The target is a Roadblock/LAMTOR2 domain-containing protein from Candidatus Nitrosotenuis uzonensis.

Target sequence: MTSMSITSSEVESQMAQIGIMTLTIINKRGRVIDSFGEGKMSISKEKKEMLFIQTALQCSMQDEQDDDFGKMQFLLTKRDKSKFVCKQISKDRIVVAIATNLSDDIAVIQYVENLKKIYDQAYSGVNT

Starting minibinder: SIDREQVASYERFFREWAEEIQEDPGAYSREDKRVLYYVVKYYAERFGSPELREIAEEAKALL

Backbone model:
């Protein structure tokens, strides 16, 4: 099995083990590129669109601070019902994980950080 | 001020996005154009920004 053979089913199984409800890859404008998971959030399509654009906006605003504070590695927002972890994995790709409030913070962050490897392997433009 | 700097960040983000679509409209779906319009309009009203209002009108024209 090659690392490029990761399937949607395998991603969803890993998410369930950690407590991640949805995993979304958006571009730099907040438009959805890929989505994984059951998608059990009970919010409208328009609210999801606004959420992801606001996430891309946050990242864009944080990029403006890089010269003073270094490059942002991830954002964690903890709420009483859920937690959001987002990370820029390339210039034009952001991963957004939404997890239950009972999930382990570090496990969610580590999974999101490891997704760059999985994503790069799946979409590599450079043959080994 | 701090508020003006934050509004300026929104203006740059949406201006750049609108310009990307204007430069190559065929690369973007009607849904992308509609989302840009509605989101920019929301922030134009929220901030009272003339620049965001202009971007919203440009986005509306792309629909």
């Amino acid at each position: 099995m090659t690392s490029m053979s990761i399937t949607s089913s395998e991603v969803e199984s890993q998410m369930a083990q950690i407590g991640i409800m949805t995993l979304t890859i958006i571009n730099k404008r907040g438009r959805v590129i890929d989505s994984f998971g059951e998608g059990k959030m009970s919010i409208s399509k328009e609210k999801k669109e606004m959420l992801f654009i606001q996430t891309a906006l946050q990242c864009s605003m944080q990029d403006e601070q890089d010269d003073d504070f270094g490059k942002m590695q991830f954002l964690l927002t903890k709420r009483d019902k859920s937690k959001f972890v987002c990370k820029q994995i390339s210039k034009d790709r952001i991963v957004v994980a939404i997890a239950t409030n009972l999930s382990d913070d570090i496990a969610v962050i580590q999974y999101v950080e490891n997704l760059k490897k999985i994503y790069d392997q799946a979409y590599s433009g450079v043959n080994t | 001020s701090i508020d003006r700097e934050q509004v300026a960040s929104y203006e740059r983000f949406f201006r750049e996005w609108a310009e990307e679509i204007q430069e190559d409209p065929g690369a973007y779906s009607r849904e992308d154009k509609r989302v840009l319009y509605y989101v920019v309009k929301y922030y134009a009203e929220r901030f009272g920004s003339p620049e965001l209002r202009e971007i919203a009108e440009e986005a509306k024209a792309l629909l």

Every structure and every effect on binding described here is a computed prediction, and none has been measured.

## Variant 1

The starting binder is changed by Glu31Trp/Asp32Gln/Tyr42Phe, and the predicted result is a large loss of binding. Originally, binder Glu31 and Asp32 form salt bridges with target Lys45 and Arg31 respectively, while Tyr42 rests against target Met50. The variant cannot be placed reliably, so its contacts are unknown. Removing negative charge opposite basic residues is a plausible cause.

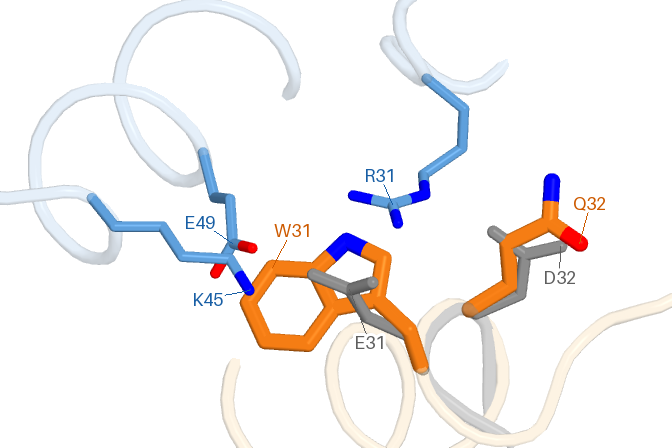
Glu31Trp/Asp32Gln overlaid on the earlier pose, with old side chains gray, new ones orange, and target Arg31, Lys45 and Glu49 blue. Here and below, any dashes link polar atoms that lie close in one sampled model; the text goes by what most predictions agree on, which may be fewer bonds.

## Variant 2

The binder bearing Phe13Met/Asp32Asn/Val35Ala is predicted to fall far short of the running best, still the starting design. There, binder Phe13 lies against target Arg29, Ala56, Leu57 and Ser60, while Asp32 and Val35 engage target Arg31. No dependable arrangement emerges for the variant, perhaps because it gives up an aromatic ring and a charge together.

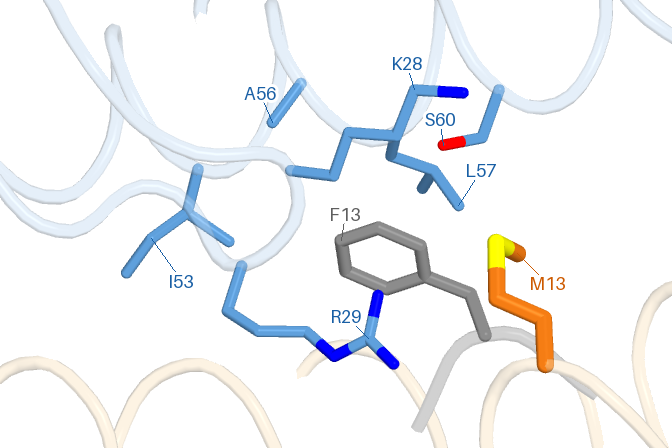
Phe13Met near target Arg29, Ala56, Leu57 and Ser60.

## Variant 3

The Phe13Trp/Val39Tyr change is predicted to help binding, and it becomes the running best. Binder Trp13 keeps the packing against target Arg29, Ala56 and Leu57, trades Ser60 for Ile53, and adds a backbone hydrogen bond with Arg29. Binder Tyr39 retains valine's contacts with target Met50 and Ile53 and hydrogen bonds to Glu49.

The larger rings may cover this mostly nonpolar surface well enough to offset the salt bridges lost by binder Glu16 and Glu31, though neither substitution can be credited alone.

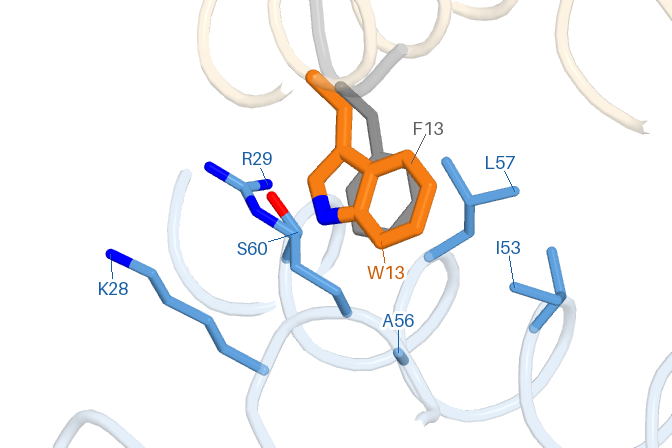
Phe13Trp among target Arg29, Ile53, Ala56 and Leu57.

## Variant 4

With Phe14Tyr/Glu16Ala/Tyr42Phe, what follows is a steep drop in predicted binding. The edited sites explain little: binder positions 14 and 16 only graze the target before and after, and Phe42 meets target Met50 as tyrosine did. The cost may lie elsewhere. Although binder Tyr43 gains a hydrogen bond to target Gln54, Ser9 loses its bond to target Glu64, and Trp17 leaves target Ile53.

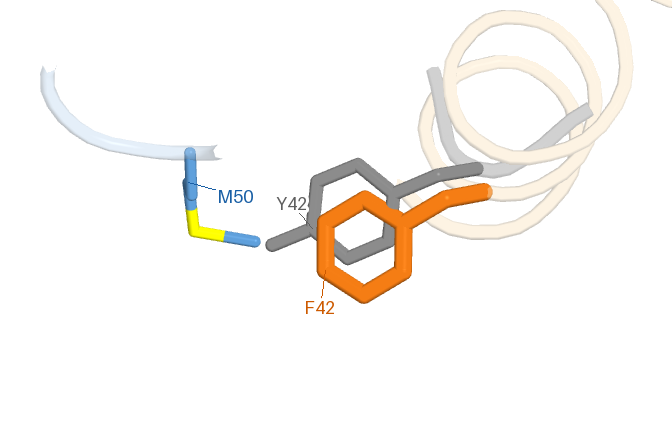
Tyr42Phe beside target Met50.

## Variant 5

The binder carrying Val7Ile/Tyr10His/Tyr38Arg is predicted to outperform the running best and takes its place. Binder Tyr38 had no lasting contact, whereas Arg38 forms a salt bridge with target Glu49. His10 keeps tyrosine's contact with target Leu57 and also meets Met61. Binder position 7 has no steady partner either way. Pairing an acid with a long, positive side chain is an appealing explanation, but the histidine's packing could contribute too.

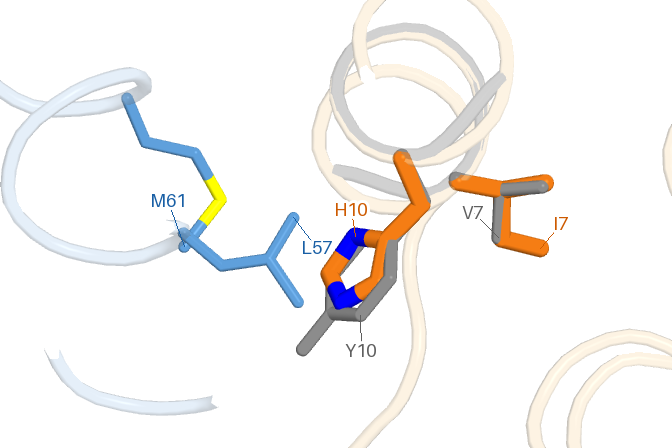
Tyr10His and Val7Ile with target Leu57 and Met61.

## Variant 6

The Asp3Ser/Glu19Asn/Val35Ala/Tyr39Ala change improves computed binding, and the whole set is carried forward. Binder Ala39 gives up tyrosine's contacts with target Glu49 and Met50, keeping only Ile53. Ala35 stays against target Arg31 and now meets Glu49. Binder positions 3 and 19 make no steady contact before or after.

Elsewhere, binder Tyr43 gains a hydrogen bond to target Gln54, and binder Glu31 no longer sits near the like charge of target Glu49. Smaller side chains may let the binder's second helix settle more comfortably, so a lost contact need not mean a poorer design.

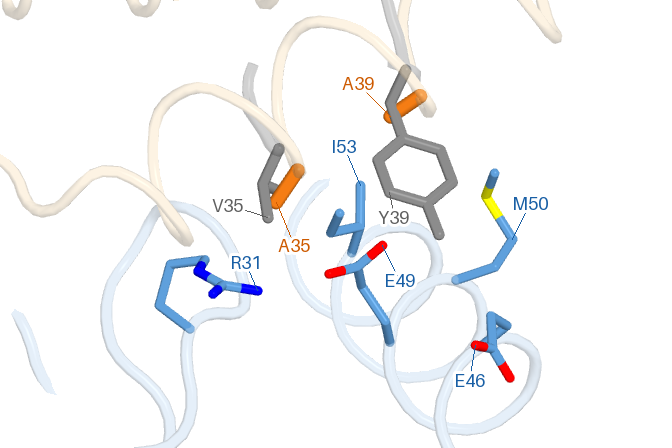
Tyr39Ala and Val35Ala facing target Arg31, Glu49, Met50 and Ile53.

## Variant 7

The binder is changed by Glu31Ala/Ala35Leu, and a large impairment of binding is predicted. Binder Ala31 lacks the backbone hydrogen bond that glutamate made with target Arg31. Leu35 keeps alanine's partners and also reaches target Ile53, but binder Trp17 loses target Arg31 and Tyr43 loses target Leu57. Leucine may win its extra contact by displacing its neighbors.

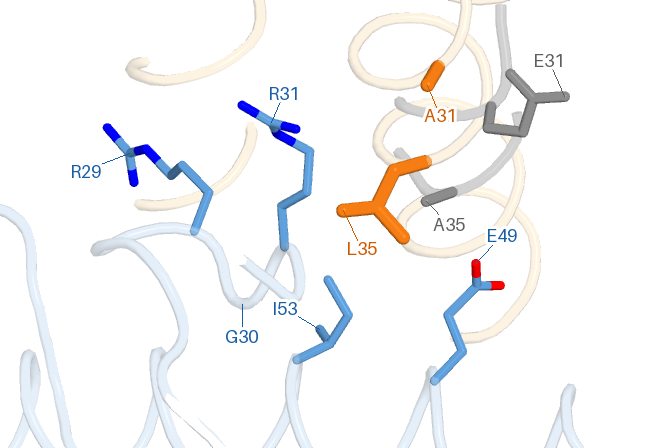
Ala35Leu and Glu31Ala near target Arg31, Glu49 and Ile53.

## Variant 8

The binder with Glu16Gln/Asp32Asn/Ala39Gly is expected to underperform the running best. The amides resemble the acids in shape but lack their charge, and the salt bridges to target Arg29 and Arg31 disappear, although binder Glu31 picks up the latter. Gly39 only brushes target Ile53, where alanine packed. Weaker charge pairing and glycine's poor fit to helices could both matter.

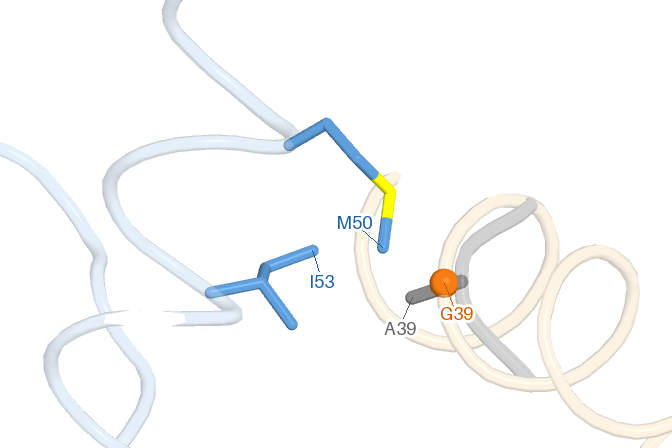
Ala39Gly opposite target Met50 and Ile53.

## Variant 9

The Glu31Asp/Val40Ala change is predicted to be about neutral for binding and is not kept. Binder Asp31 preserves both the negative charge and the backbone hydrogen bond with target Arg31, which suggests that side-chain length matters little here. Binder position 40 has no regular contact with the target in either form.

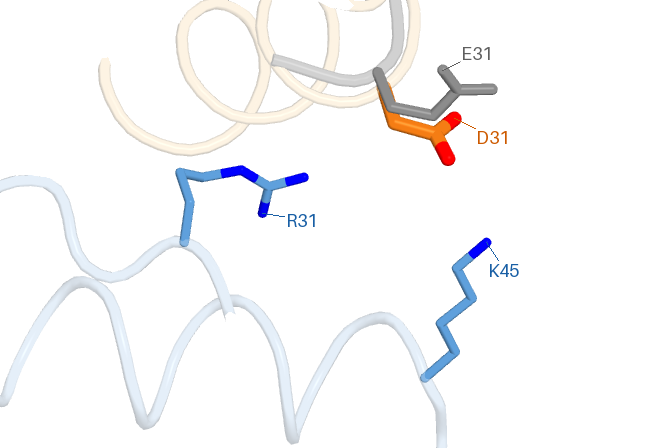
Glu31Asp with target Arg31 and Lys45.

## Variant 10

After Ser9Met/Glu20Lys/Ala35Val, modelled binding is far weaker. Binder Glu20 formed salt bridges with target Lys28 and Arg29, whereas Lys20 hardly reaches Arg29 and brings a like charge to that patch. Met9 lies against target Met61 and Glu64 without serine's hydrogen bond, and Val35 exchanges target Glu49 for Ile53. The charge reversal is a likely contributor, though it is not isolated.

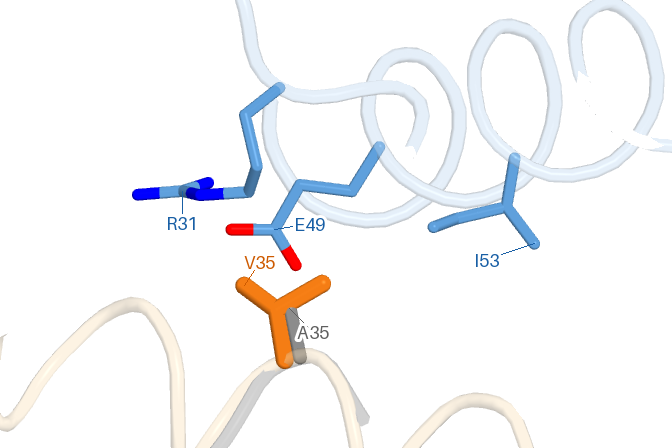
Ala35Val near target Arg31, Glu49 and Ile53.

## Variant 11

The binder bearing His10Phe/Glu20Tyr is predicted to do much worse than the running best. Binder His10 rested on target Leu57 and Met61, which phenylalanine might also manage. Tyrosine, however, cannot reproduce the ionic pairing of Glu20 with target Lys28 and Arg29. This reasoning rests on chemistry alone, since the variant's placement is uncertain.

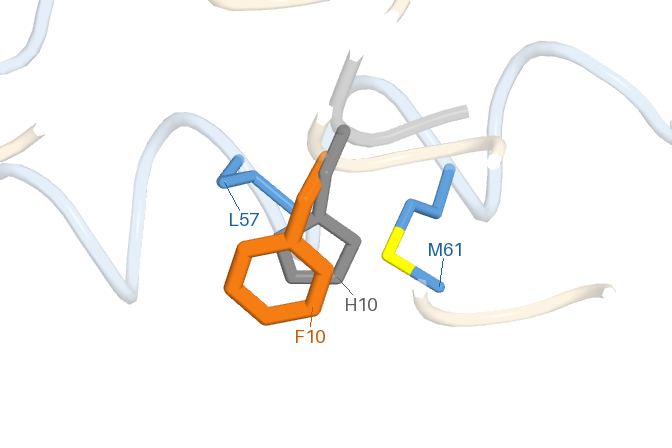
His10Phe beside target Leu57 and Met61.

## Variant 12

The Glu20Asp/Ala35Leu change badly hurts predicted binding. Binder Asp20 keeps its charge and still pairs with target Arg29, but the shorter side chain loses Lys28. Leu35 again adds target Ile53, while binder Trp17 comes away from target Arg31 and Ile53. Trp17 is disturbed in both leucine variants, which supports the idea of crowding.

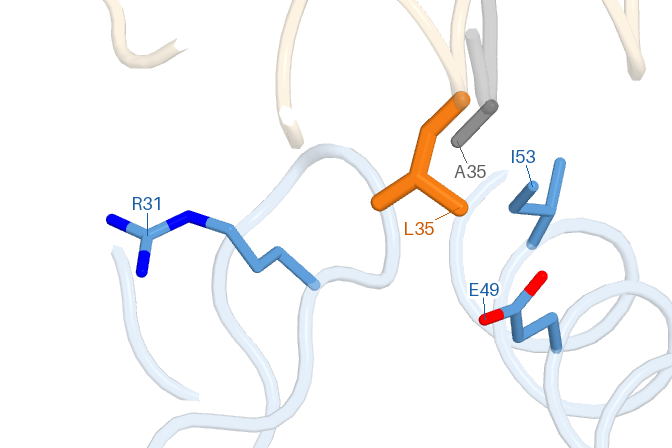
Ala35Leu among target Arg31, Glu49 and Ile53.

## Variant 13

The binder is changed by Glu16Ala/Glu31Lys/Ala39Val, and weaker binding is expected. Binder Ala16 loses the salt bridge to target Arg29, and Lys31 loses the backbone hydrogen bond with target Arg31, from which binder Ala35 also separates. Val39 adds target Met50 to its contact with Ile53, but that extra packing apparently does not compensate.

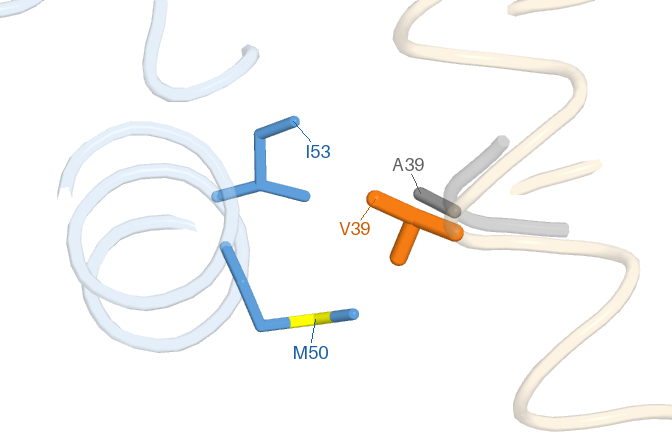
Ala39Val facing target Met50 and Ile53.

## Variant 14

The binder carrying Glu20Lys/Glu31Gln/Asp32Asn trails the running best by a wide predicted margin. The replaced acids all engaged the target's basic loop: Glu20 at Lys28 and Arg29, and Glu31 and Asp32 at Arg31. The variant has no convincing docked position, as might be expected when the charges facing that loop are removed or reversed.

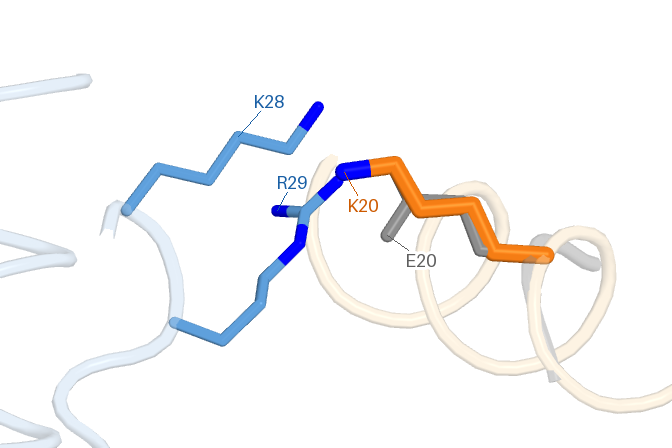
Glu20Lys overlaid on the earlier pose, near target Lys28 and Arg29.

## Variant 15

The Trp13Asn/Glu20Asp/Asp32Trp change is computed to harm binding greatly. Binder Asn13 hydrogen bonds to target Ser60 and Glu64, but of tryptophan's partners it keeps only Leu57. Asp20 again loses target Lys28. Trp32 replaces the salt bridge to target Arg31 with packing and a hydrogen bond to the backbone of target Arg29. The new hydrogen bonds seem a poor exchange for broad nonpolar contact and charge pairing.

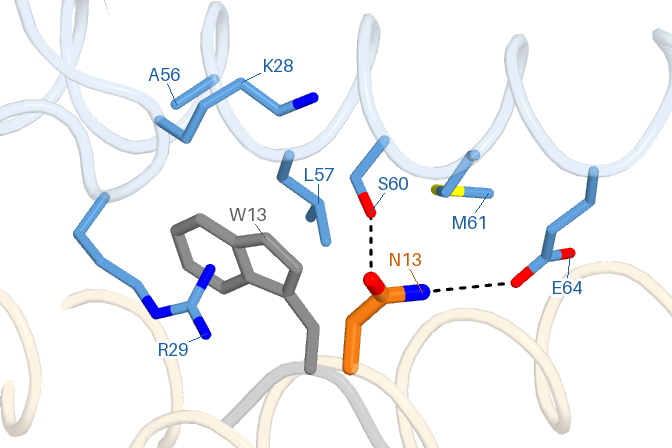
Trp13Asn with target Arg29, Leu57, Ser60 and Glu64.

## Variant 16

With Arg12Tyr/Trp13Tyr/Glu20Tyr/Tyr42Val, the predicted consequence is far poorer binding. The binder loses the charges that paired Arg12 with target Glu64 and Glu20 with target Lys28 and Arg29. It also has smaller side chains where Trp13 covered the target's helix and Tyr42 met target Met50. Without a reliable model of the complex, these losses cannot be weighed separately.

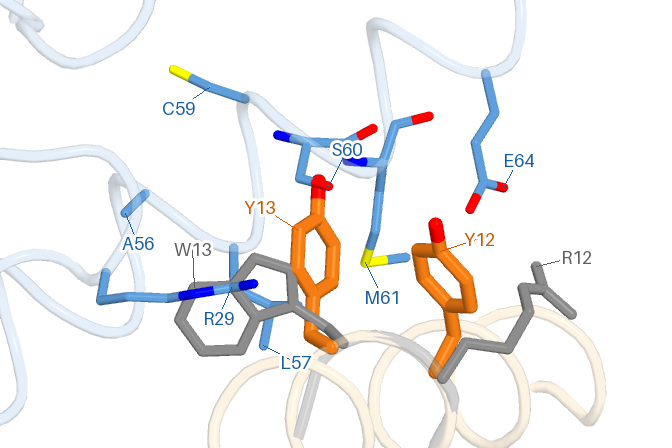
Trp13Tyr and Arg12Tyr overlaid on the earlier pose, near target Arg29, Leu57 and Glu64.

## Variant 17

The binder with Trp17Asp/Asp32Trp/Arg38Tyr is expected to perform far below the running best, and its new contacts cannot be assigned. Binder Trp17 lay across target Arg29, Arg31 and Ile53, a surface that a small acid probably cannot cover. The other substitutions remove the charges that paired with target Arg31 and Glu49.

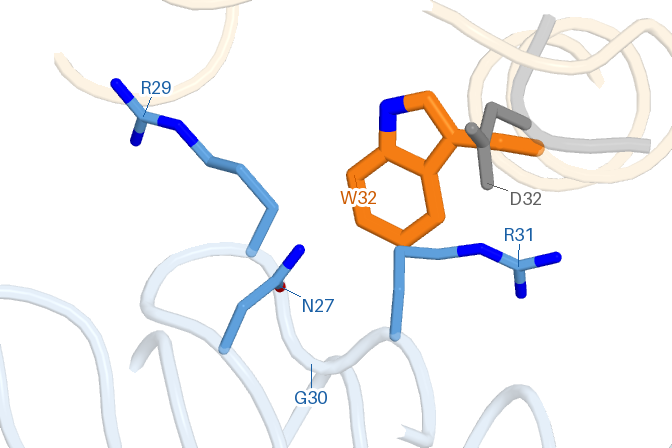
Asp32Trp overlaid on the earlier pose, beside target Asn27, Arg29, Gly30 and Arg31.

## Variant 18

The His10Thr/Phe14Asp/Glu16Met/Asp32Asn change sharply reduces predicted binding and leaves the binder's position unresolved. Binder Glu16 and Asp32 had paired with target Arg29 and Arg31, and His10 had rested on target Leu57 and Met61. Phe14 only skimmed target Ile53 and Leu57, but a charge beside those nonpolar residues may still be costly.

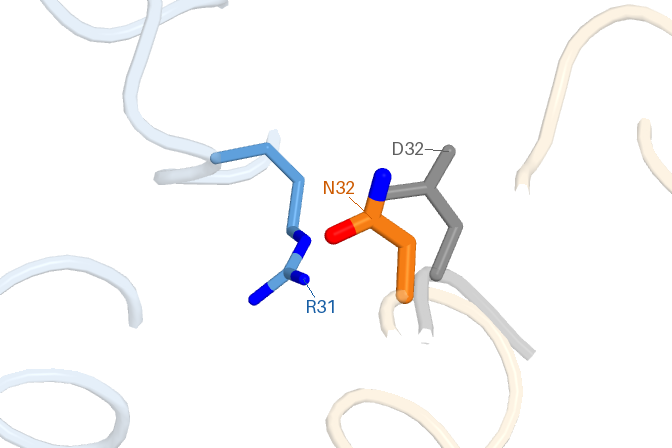
Asp32Asn overlaid on the earlier pose, next to target Arg31.

## Variant 19

The binder is changed by Glu16Arg/Glu20Lys/Glu31Phe/Asp32Glu, and predicted binding is severely impaired. Binder positions 16 and 20 turn positive where they had paired with target Lys28 and Arg29, making repulsion a likely cause. Of the binder residues that engaged target Arg31, position 31 loses its charge and position 32 grows longer. No trustworthy structure shows how they respond.

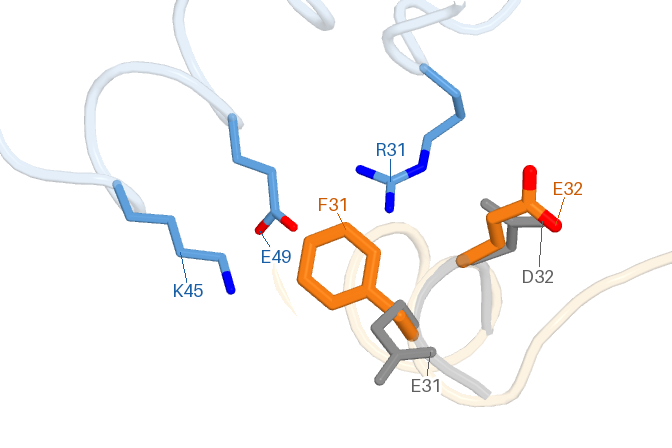
Glu31Phe and Asp32Glu overlaid on the earlier pose, with target Arg31, Lys45 and Glu49.

## What this target wants from a binder

The best design overall is variant 6, which is predicted to bind far better than the start. Its accumulated changes are Asp3Ser/Val7Ile/Tyr10His/Phe13Trp/Glu19Asn/Val35Ala/Tyr38Arg/Val39Ala.

Final sequence: SISREQIASHERWFREWANEIQEDPGAYSREDKRALYRAVKYYAERFGSPELREIAEEAKALL

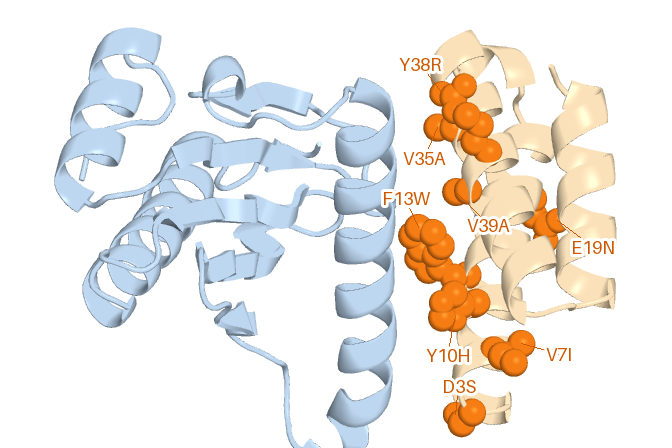
The final complex, with the target pale blue, the binder pale orange, and side chains that differ from the start as orange spheres.

Because every variant combines several changes, preferences at single positions are inferences. The predictions favor large aromatic side chains on the binder's first helix, where Trp13 and Trp17 span from target Arg29 and Arg31 to the nonpolar stretch of Ile53, Ala56 and Leu57. Binder Gln6, Ser9 and His10 extend the contact to target Met61, while Tyr42 meets target Met50 and Tyr43 meets target Gln54 and Leu57.

Around this center, they favor complementary charges. Binder Glu16, Glu20 and Asp32 face the target's basic loop of Lys28, Arg29 and Arg31, and binder Arg12 and Arg38 pair with target Glu64 and Glu49. On the second helix, alanine at 35 and 39 suits the final design, though context matters: Ala35 also appears in a much poorer variant, and Tyr39 in an improved one.

The predictions argue against neutralizing or reversing the binder's acids opposite the basic loop, shortening Glu20 even to aspartate, replacing either tryptophan with a small polar residue, or adding bulk at position 35.